# Nanobody design against a polymerase nucleotidyl transferase domain

The target is a polymerase nucleotidyl transferase domain-containing protein from Thermodesulfobacteriota, and the binder is a nanobody.

Target sequence: MVTTHMTDIVHEFKQAVAAKYTVTDMWLFGSNARGDATEESDIDIFLQLADLTKDMEQDVYNMAYDLELKYDCLIDVILLSDAVVKTHSNHLPIYRNILREGVRL

Starting nanobody: QVQLQESGGGLVQAGGSLRLSCAASAAIFSINPVGWYRQAPGKERAAAAAAYVDGTTRAADSVKGRFTISRDNAKNTVYLQMNSLKPEDTAVYYCAAYPSPRRNDRYWGQGTQVTVSS

This is the structural model for those sequences.
């Protein structure tokens, strides 16, 4: 049930973002991806969008806040554009950890 | 450096009111929604309310109708007006904002204690 509940929250987040923006990639990472999460653990999400403007960034954070308030959870989002991933991925240790340990959504 | 600073906590009797303030740097305030979170003794930190850049506000069901959040863009400050306080509202209250580029955490304040006595 806890795993199903977290899966439902993450699916709802993906659906909200994908309804408005082109999602290139989305990964769960951190303790939930490693399998050592507790029910109190943060939900750590990596989200890659085709384009990323300031307004889009704010809107995605708003979507995360909405879900935190609805489900009484903490959602931490790493948000990058395709351009940033292509240009800087080798210099982002957190991105390397996501690819190594994460679960693609 | 201090990026978010809470103030306005204190001791209040049940049924009373307090107003919390969250002063943010201009860089954080201009691009990020600001949320209020609370951590009651022995509990996880939980979202209480959020003020979005466009003026939209949200509140958790547990505080809806009692807590009101607002933004003052001229002062780079978010306020949490807490009315009809109950002992279960006793917590450390934190403000937070989502991160700048290159960070994988949100910005958190240091917290301000609110104690509601019966």
């Amino acid at each position: 049930m806890v795993t199903t509940h977290m899966t439902d929250i993450v699916h709802e987040f993906k659906q909200a973002v994908a309804a408005k923006y082109t999602v290139t990639d989305m990964w769960l990472f951190g303790s939930n991806a490693r399998g050592d999460a507790t029910e109190e653990s943060d939900i750590d999400i990596f989200l890659q969008l085709a384009d990323l403007t300031k307004d889009m960034e704010q809107d995605v954070y708003n979507m995360a806040y909405d879900l935190e308030l609805k489900y009484d959870c903490l959602i931490d989002v790493i948000l990058l554009s395709d351009a940033v991933v292509k240009t800087h991925s080798n210099h982002l240790p957190i991105y390397r950890n996501i690819l190594r340990e994460g679960v693609r959504l | 450096q201090v990026q978010l600073q809470e103030s306005g906590g204190g001791l209040v009797q049940a049924g009373g009111s307090l107003r919390l303030s969250c002063a943010a740097s201009a860089a954080i305030f201009s691009i990020n929604p600001v949320g209020w979170y609370r951590q009651a003794p022995g509990k996880e930190r939980a979202a209480a309310a959020a003020a979005y850049v466009d003026g939209t506000t949200r509140a958790a069901d547990s505080v809806k109708g009692r807590f009101t959040i607002s933004r003052d863009n001229a002062k780079n400050t978010v306020y949490l007006q807490m009315n009809s306080l109950k002992p279960e509202d006793t917590a450390v209250y934190y403000c937070a904002a989502y991160p700048s580029p290159r960070r994988n955490d949100r910005y958190w304040g240091q917290g301000t204690q609110v104690t509601v006595s019966s």

The site spans a helical face of the target, from K54 to L69, and the neighbouring strand, L74 to L80. Numbering is sequential along each chain and follows no antibody scheme. All structures and binding changes here are computed, and none is measured in the lab. Each mutant is built on and compared with the reference, the best design so far.

## 1. I31D

The binder's I31, in CDR1, rests against target K54 and hydrogen-bonds through its backbone to Q58. Under I31D, predicted affinity moves upward. The aspartate keeps both contacts and adds a salt bridge to K54, so a complementary charge probably helps here. This mutant becomes the reference.

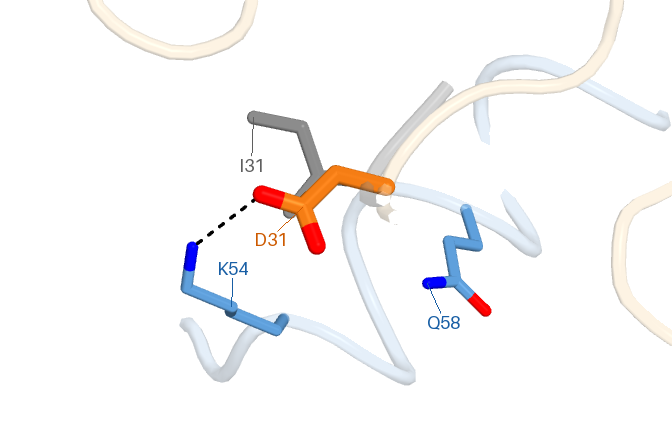
I31D beside target K54 and Q58, with the old side chain gray, the new one orange and target residues blue. Only one of the repeated predictions is pictured each time, with dashes for its possible hydrogen bonds; only those that persist from model to model count as bonds in the text.

## 2. N32M, V53L and D105N

Binder N32 grazes target Y61, V53 in CDR2 leans on Q58, and D105 in CDR3 sits near the like-charged D76. For predicted binding, these edits are detrimental. L53 still meets Q58, but M32 and N105 make no lasting contact, and binder P33 loses its packing against Y61. Any gain from relieving the repulsion seems outweighed, though no single edit can be blamed.

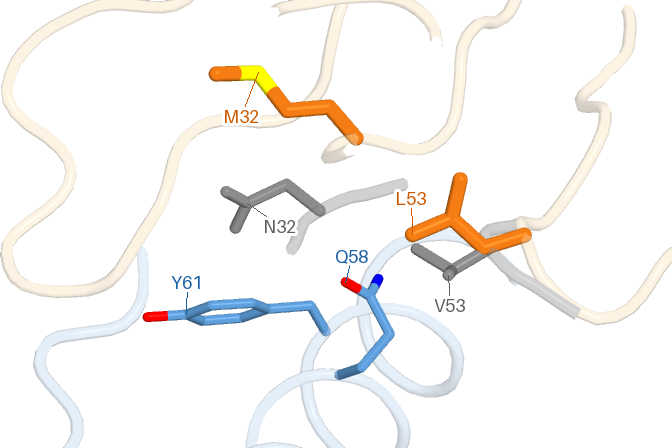
V53L and N32M with target Q58 and Y61.

## 3. N104S

The binder's N104, in CDR3, lies against I78 on the target strand. The N104S mutant's predicted affinity rises above the reference. Serine keeps that contact, and binder G35 gains a backbone hydrogen bond to target Y65. The smaller side chain may let the nanobody settle more closely. N104S joins I31D in the reference.

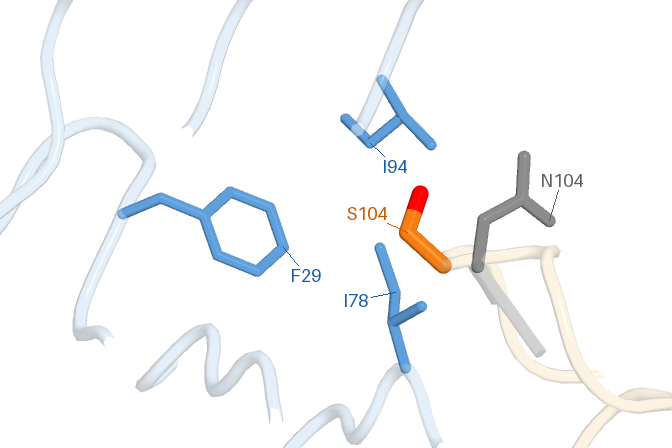
N104S with target F29, I78 and I94.

## 4. A96G, S104L and R106Y

In CDR3, the A96 backbone hydrogen-bonds to target Y65, and S104 touches I78. Binder R106 forms salt bridges with target E68 and D76 and a hydrogen bond to the I75 backbone. Once these edits are made, the binder is predicted to hold the target much more loosely. The pose shifts, none of the new residues keeps a stable contact, and binder P33 and G35 lose their bonds to Y65. Losing the arginine's charge is a plausible cause, but the edits are not separated.

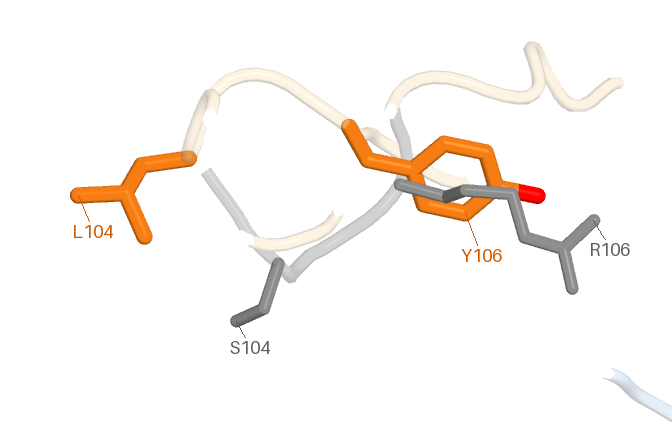
R106Y and S104L, with the earlier binder superimposed on the mutant's pose and no target residue near enough to draw.

## 5. Y52W, Y98P and S100G

Binder Y52, in CDR2, packs against target N62 and Y65 and hydrogen-bonds to D66 and the N62 backbone. In CDR3, Y98 contacts target Y61, A64, Y65 and V77 and bonds to the I75 backbone, while S100 brushes Y61. These edits severely compromise predicted affinity. No reliable binding pose emerges, so new contacts cannot be read. Replacing two well-connected tyrosines at once may remove too much support.

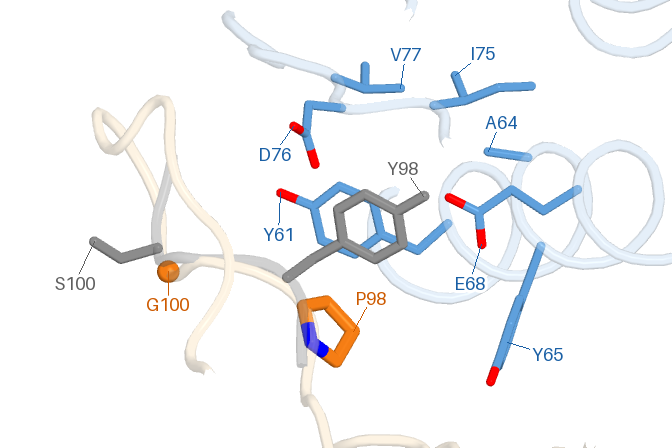
Y98P and S100G with target Y61, A64, Y65, E68 and I75 to V77.

## 6. R103F

The binder's R103, in CDR3, only skims target V77 and I78. With R103F, the direction of predicted binding is downward. The phenylalanine finds hydrophobic partners in target L80, V84 and L92, but binder D31 loses its salt bridge, and G35 and A96 lose their bonds to Y65. Reaching this patch may disturb the rest of the interface.

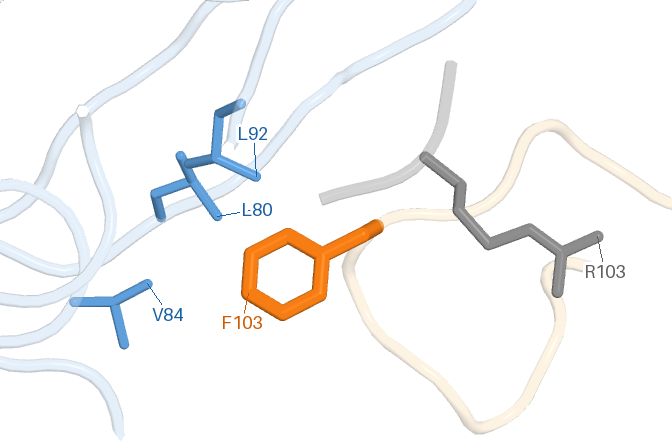
R103F with target L80, V84 and L92.

## 7. V34A

Binder V34, in CDR1, has marginal contact with target Y65. Under V34A, predicted affinity falls. Alanine is equally peripheral. Binder P101 gains packing and a backbone bond with target L79, while the D31 salt bridge, the G35 bond and Y98's contact with target A64 disappear. The effect is probably indirect, perhaps through weaker support for the binder's loops.

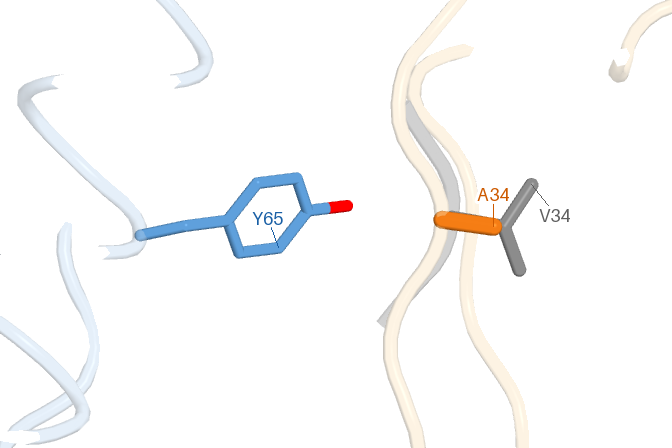
V34A beside target Y65.

## 8. Y52H

Binder Y52 lies against target N62 and Y65, bonding to D66 and the N62 backbone. As far as predicted binding goes, Y52H is detrimental. Histidine still touches N62 and bonds to D66, but gives up the Y65 packing and the N62 backbone bond. The smaller ring appears to do only part of tyrosine's job.

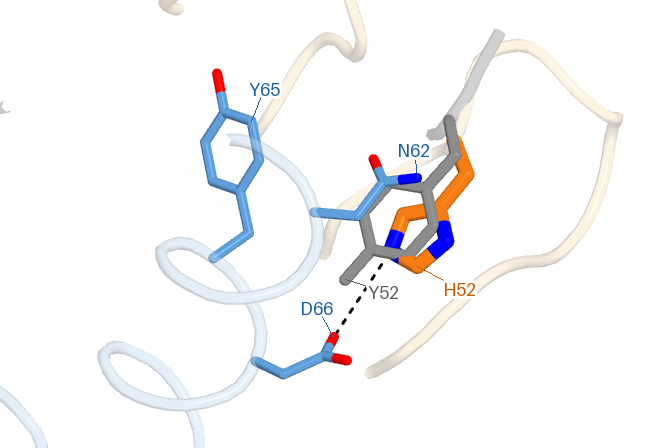
Y52H with target N62, Y65 and D66.

## 9. R106H

Binder R106 bridges target E68 and D76 and bonds to the I75 backbone. The R106H mutant's predicted affinity sinks far below the reference. Histidine manages only a hydrogen bond to D76, and binder P33 loses its bond to target Y65. Shorter and mostly uncharged, histidine is probably unable to serve both carboxylates.

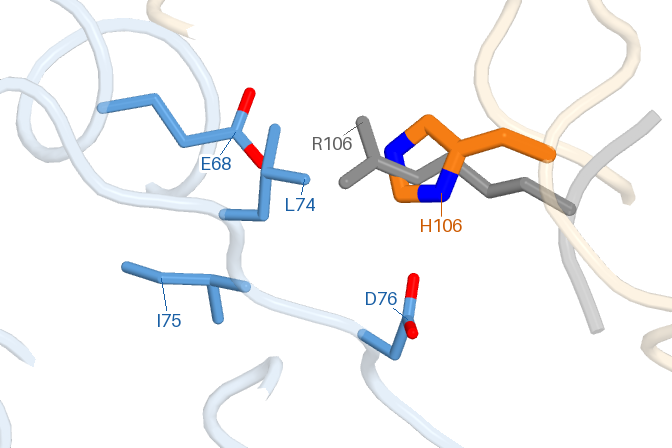
R106H with target E68, L74, I75 and D76.

## 10. A96L

The binder's A96 hydrogen-bonds to target Y65 through its backbone. With A96L in place, the binder is expected to bind much more loosely. The pose moves, L96 makes no persistent contact, and binder D31 loses its salt bridge to target K54 and its bond to Q58. Binder P99 picks up a bond to Y65 instead. Leucine is probably too bulky for the original arrangement.

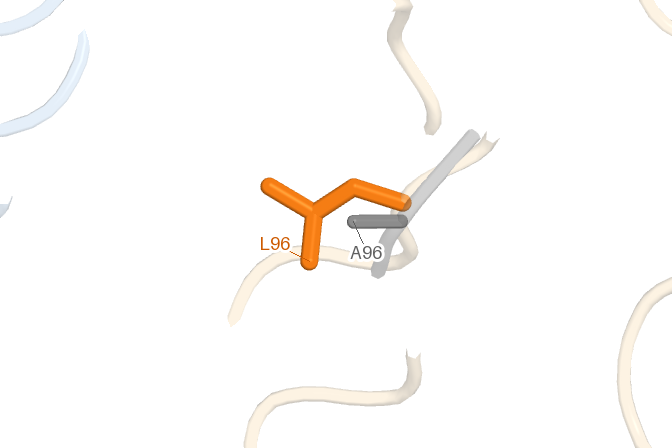
A96L, with the earlier binder overlaid on the mutant's pose and no target residue in drawing range.

## 11. N32D

Binder N32, in CDR1, lightly touches target Y61. The N32D edit sharply compromises predicted affinity. Aspartate forms a salt bridge with target K54 but also sits near the acidic E57, and binder Y52 and G35 each lose a hydrogen bond. Repulsion may outweigh the new bridge, so a charge that suits position 31 need not suit its neighbour.

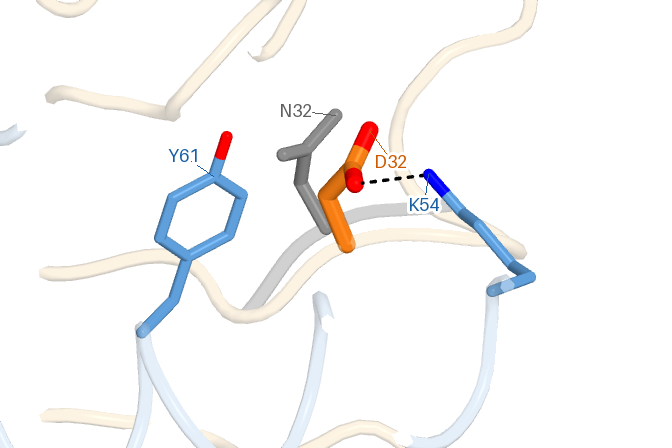
N32D with target K54 and Y61.

## 12. Y52K

Binder Y52 combines packing against target N62 and Y65 with hydrogen bonds to N62 and D66. For Y52K, predicted binding heads steeply downward. Lysine keeps only the N62 packing and forms no salt bridge with D66. A positive charge seems a poor substitute for a rigid ring with a well-placed hydroxyl.

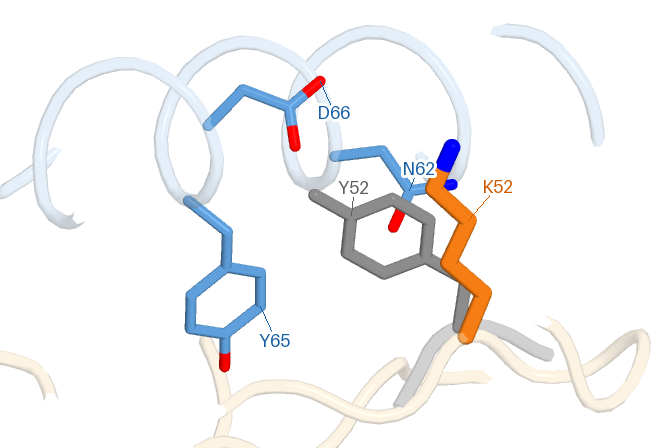
Y52K with target N62, Y65 and D66.

## 13. V34I, A97Y and R102D

Binder V34 and A97 both graze target Y65, while R102, in CDR3, rests on target L80 and H88. Under these edits, predicted affinity moves upward. I34 and Y97 remain peripheral, and D102 only brushes target I78 to L80. Binder P101 gains a backbone-to-backbone hydrogen bond with target L79, while the G35 bond and some P33 and Y98 packing are lost.

The L79 bond also appears with V34A and Y52H, so it cannot alone explain the gain. A better-shaped CDR3 is possible, but no edit can be singled out. All three enter the reference.

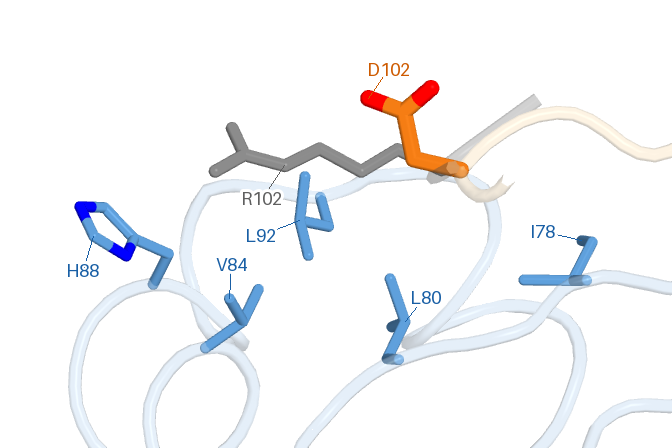
R102D with target I78, L80, V84, H88 and L92.

## 14. Y97W

The binder's Y97 is at the fringe of target Y65. For predicted binding, Y97W is unfavourable. Tryptophan makes similarly little contact, and the contacts do not explain the drop.

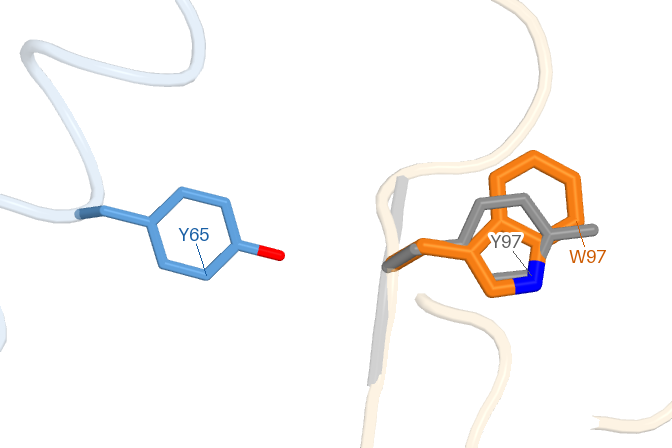
Y97W beside target Y65.

## 15. D31W, Y52I and Y98L

Binder D31 contacts target K54 and Q58, and Y52 engages N62, Y65 and D66. Binder Y98 packs against target Y61 and Y65 and bonds to the I75 backbone. This mutant's predicted affinity sinks far below the reference, and its placement on the target is uncertain. Aliphatic replacements lack the tyrosines' rings and hydroxyls, which may matter, but D31W could also contribute.

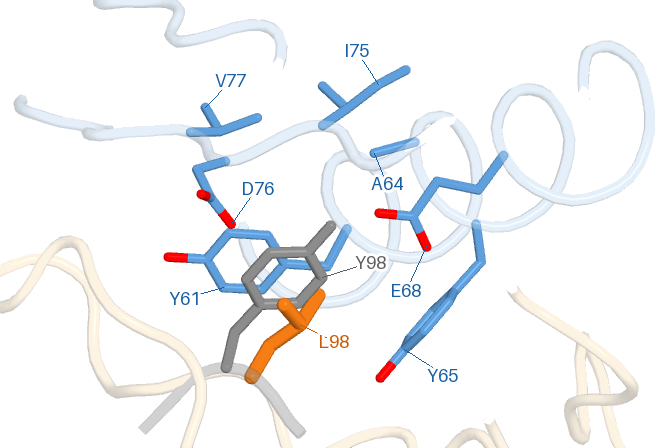
Y98L with target Y61, A64, Y65, E68 and I75 to V77.

## 16. Y52Q

Binder Y52 packs against target N62, Y65 and D66 and hydrogen-bonds to N62 and D66. Once Y52Q is made, the binder is predicted to bind far more loosely. Glutamine retains only the N62 packing. Like lysine, it loses the D66 bond that histidine keeps, which may explain why both fare worse than histidine.

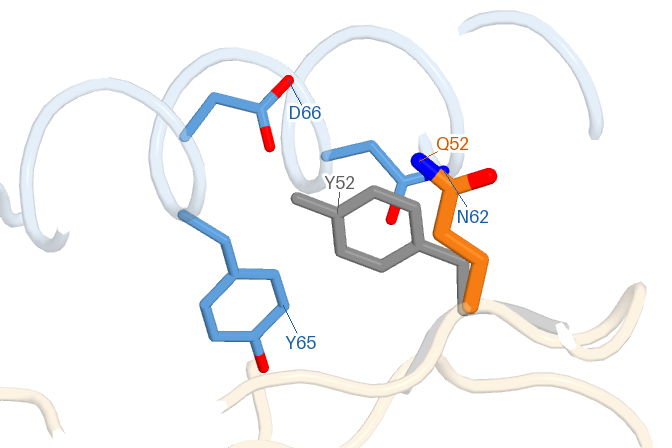
Y52Q with target N62, Y65 and D66.

## The resulting design

The best design is mutant 13, which carries I31D, V34I, A97Y, R102D and N104S. It is predicted to bind far better than the starting nanobody, with a confidently modelled interface.

Final sequence: QVQLQESGGGLVQAGGSLRLSCAASAAIFSDNPIGWYRQAPGKERAAAAAAYVDGTTRAADSVKGRFTISRDNAKNTVYLQMNSLKPEDTAVYYCAYYPSPDRSDRYWGQGTQVTVSS

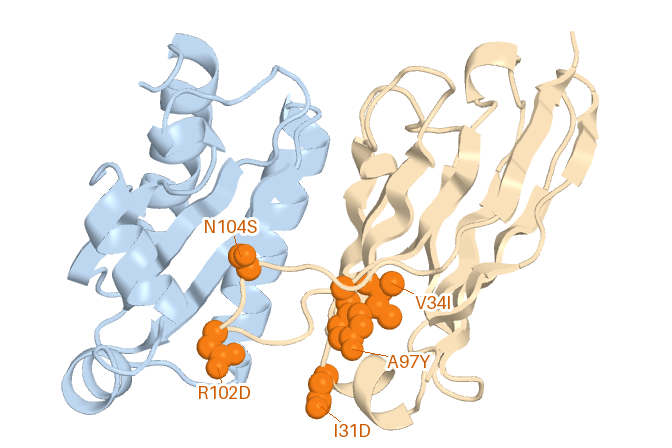
The final complex, with the target pale blue, the binder pale orange and side chains that differ from the start as orange spheres.

## What this target wants

The predictions favor a binder that surrounds target Y65, using P33, Y37, A50, Y52 and Y98, and pairs with the nearby acids. Binder R106 spans target E68 and D76, and R58 meets D66. Position 106 appears to need arginine's reach and charge, and position 52 a tyrosine's ring and hydroxyl. Y98 links the target's helix to its strand, though it is never edited alone.

Alanine is favored over leucine at binder position 96, and serine over asparagine at 104. Aspartate suits 31, although its salt bridge to target K54 is absent from the final model. I34, Y97 and D102 are supported as a group.

The predictions argue against an acid at binder position 32, alanine at 34, tryptophan at 97 and phenylalanine at 103. New contacts at the edge seem a poor trade when they disturb the central ones.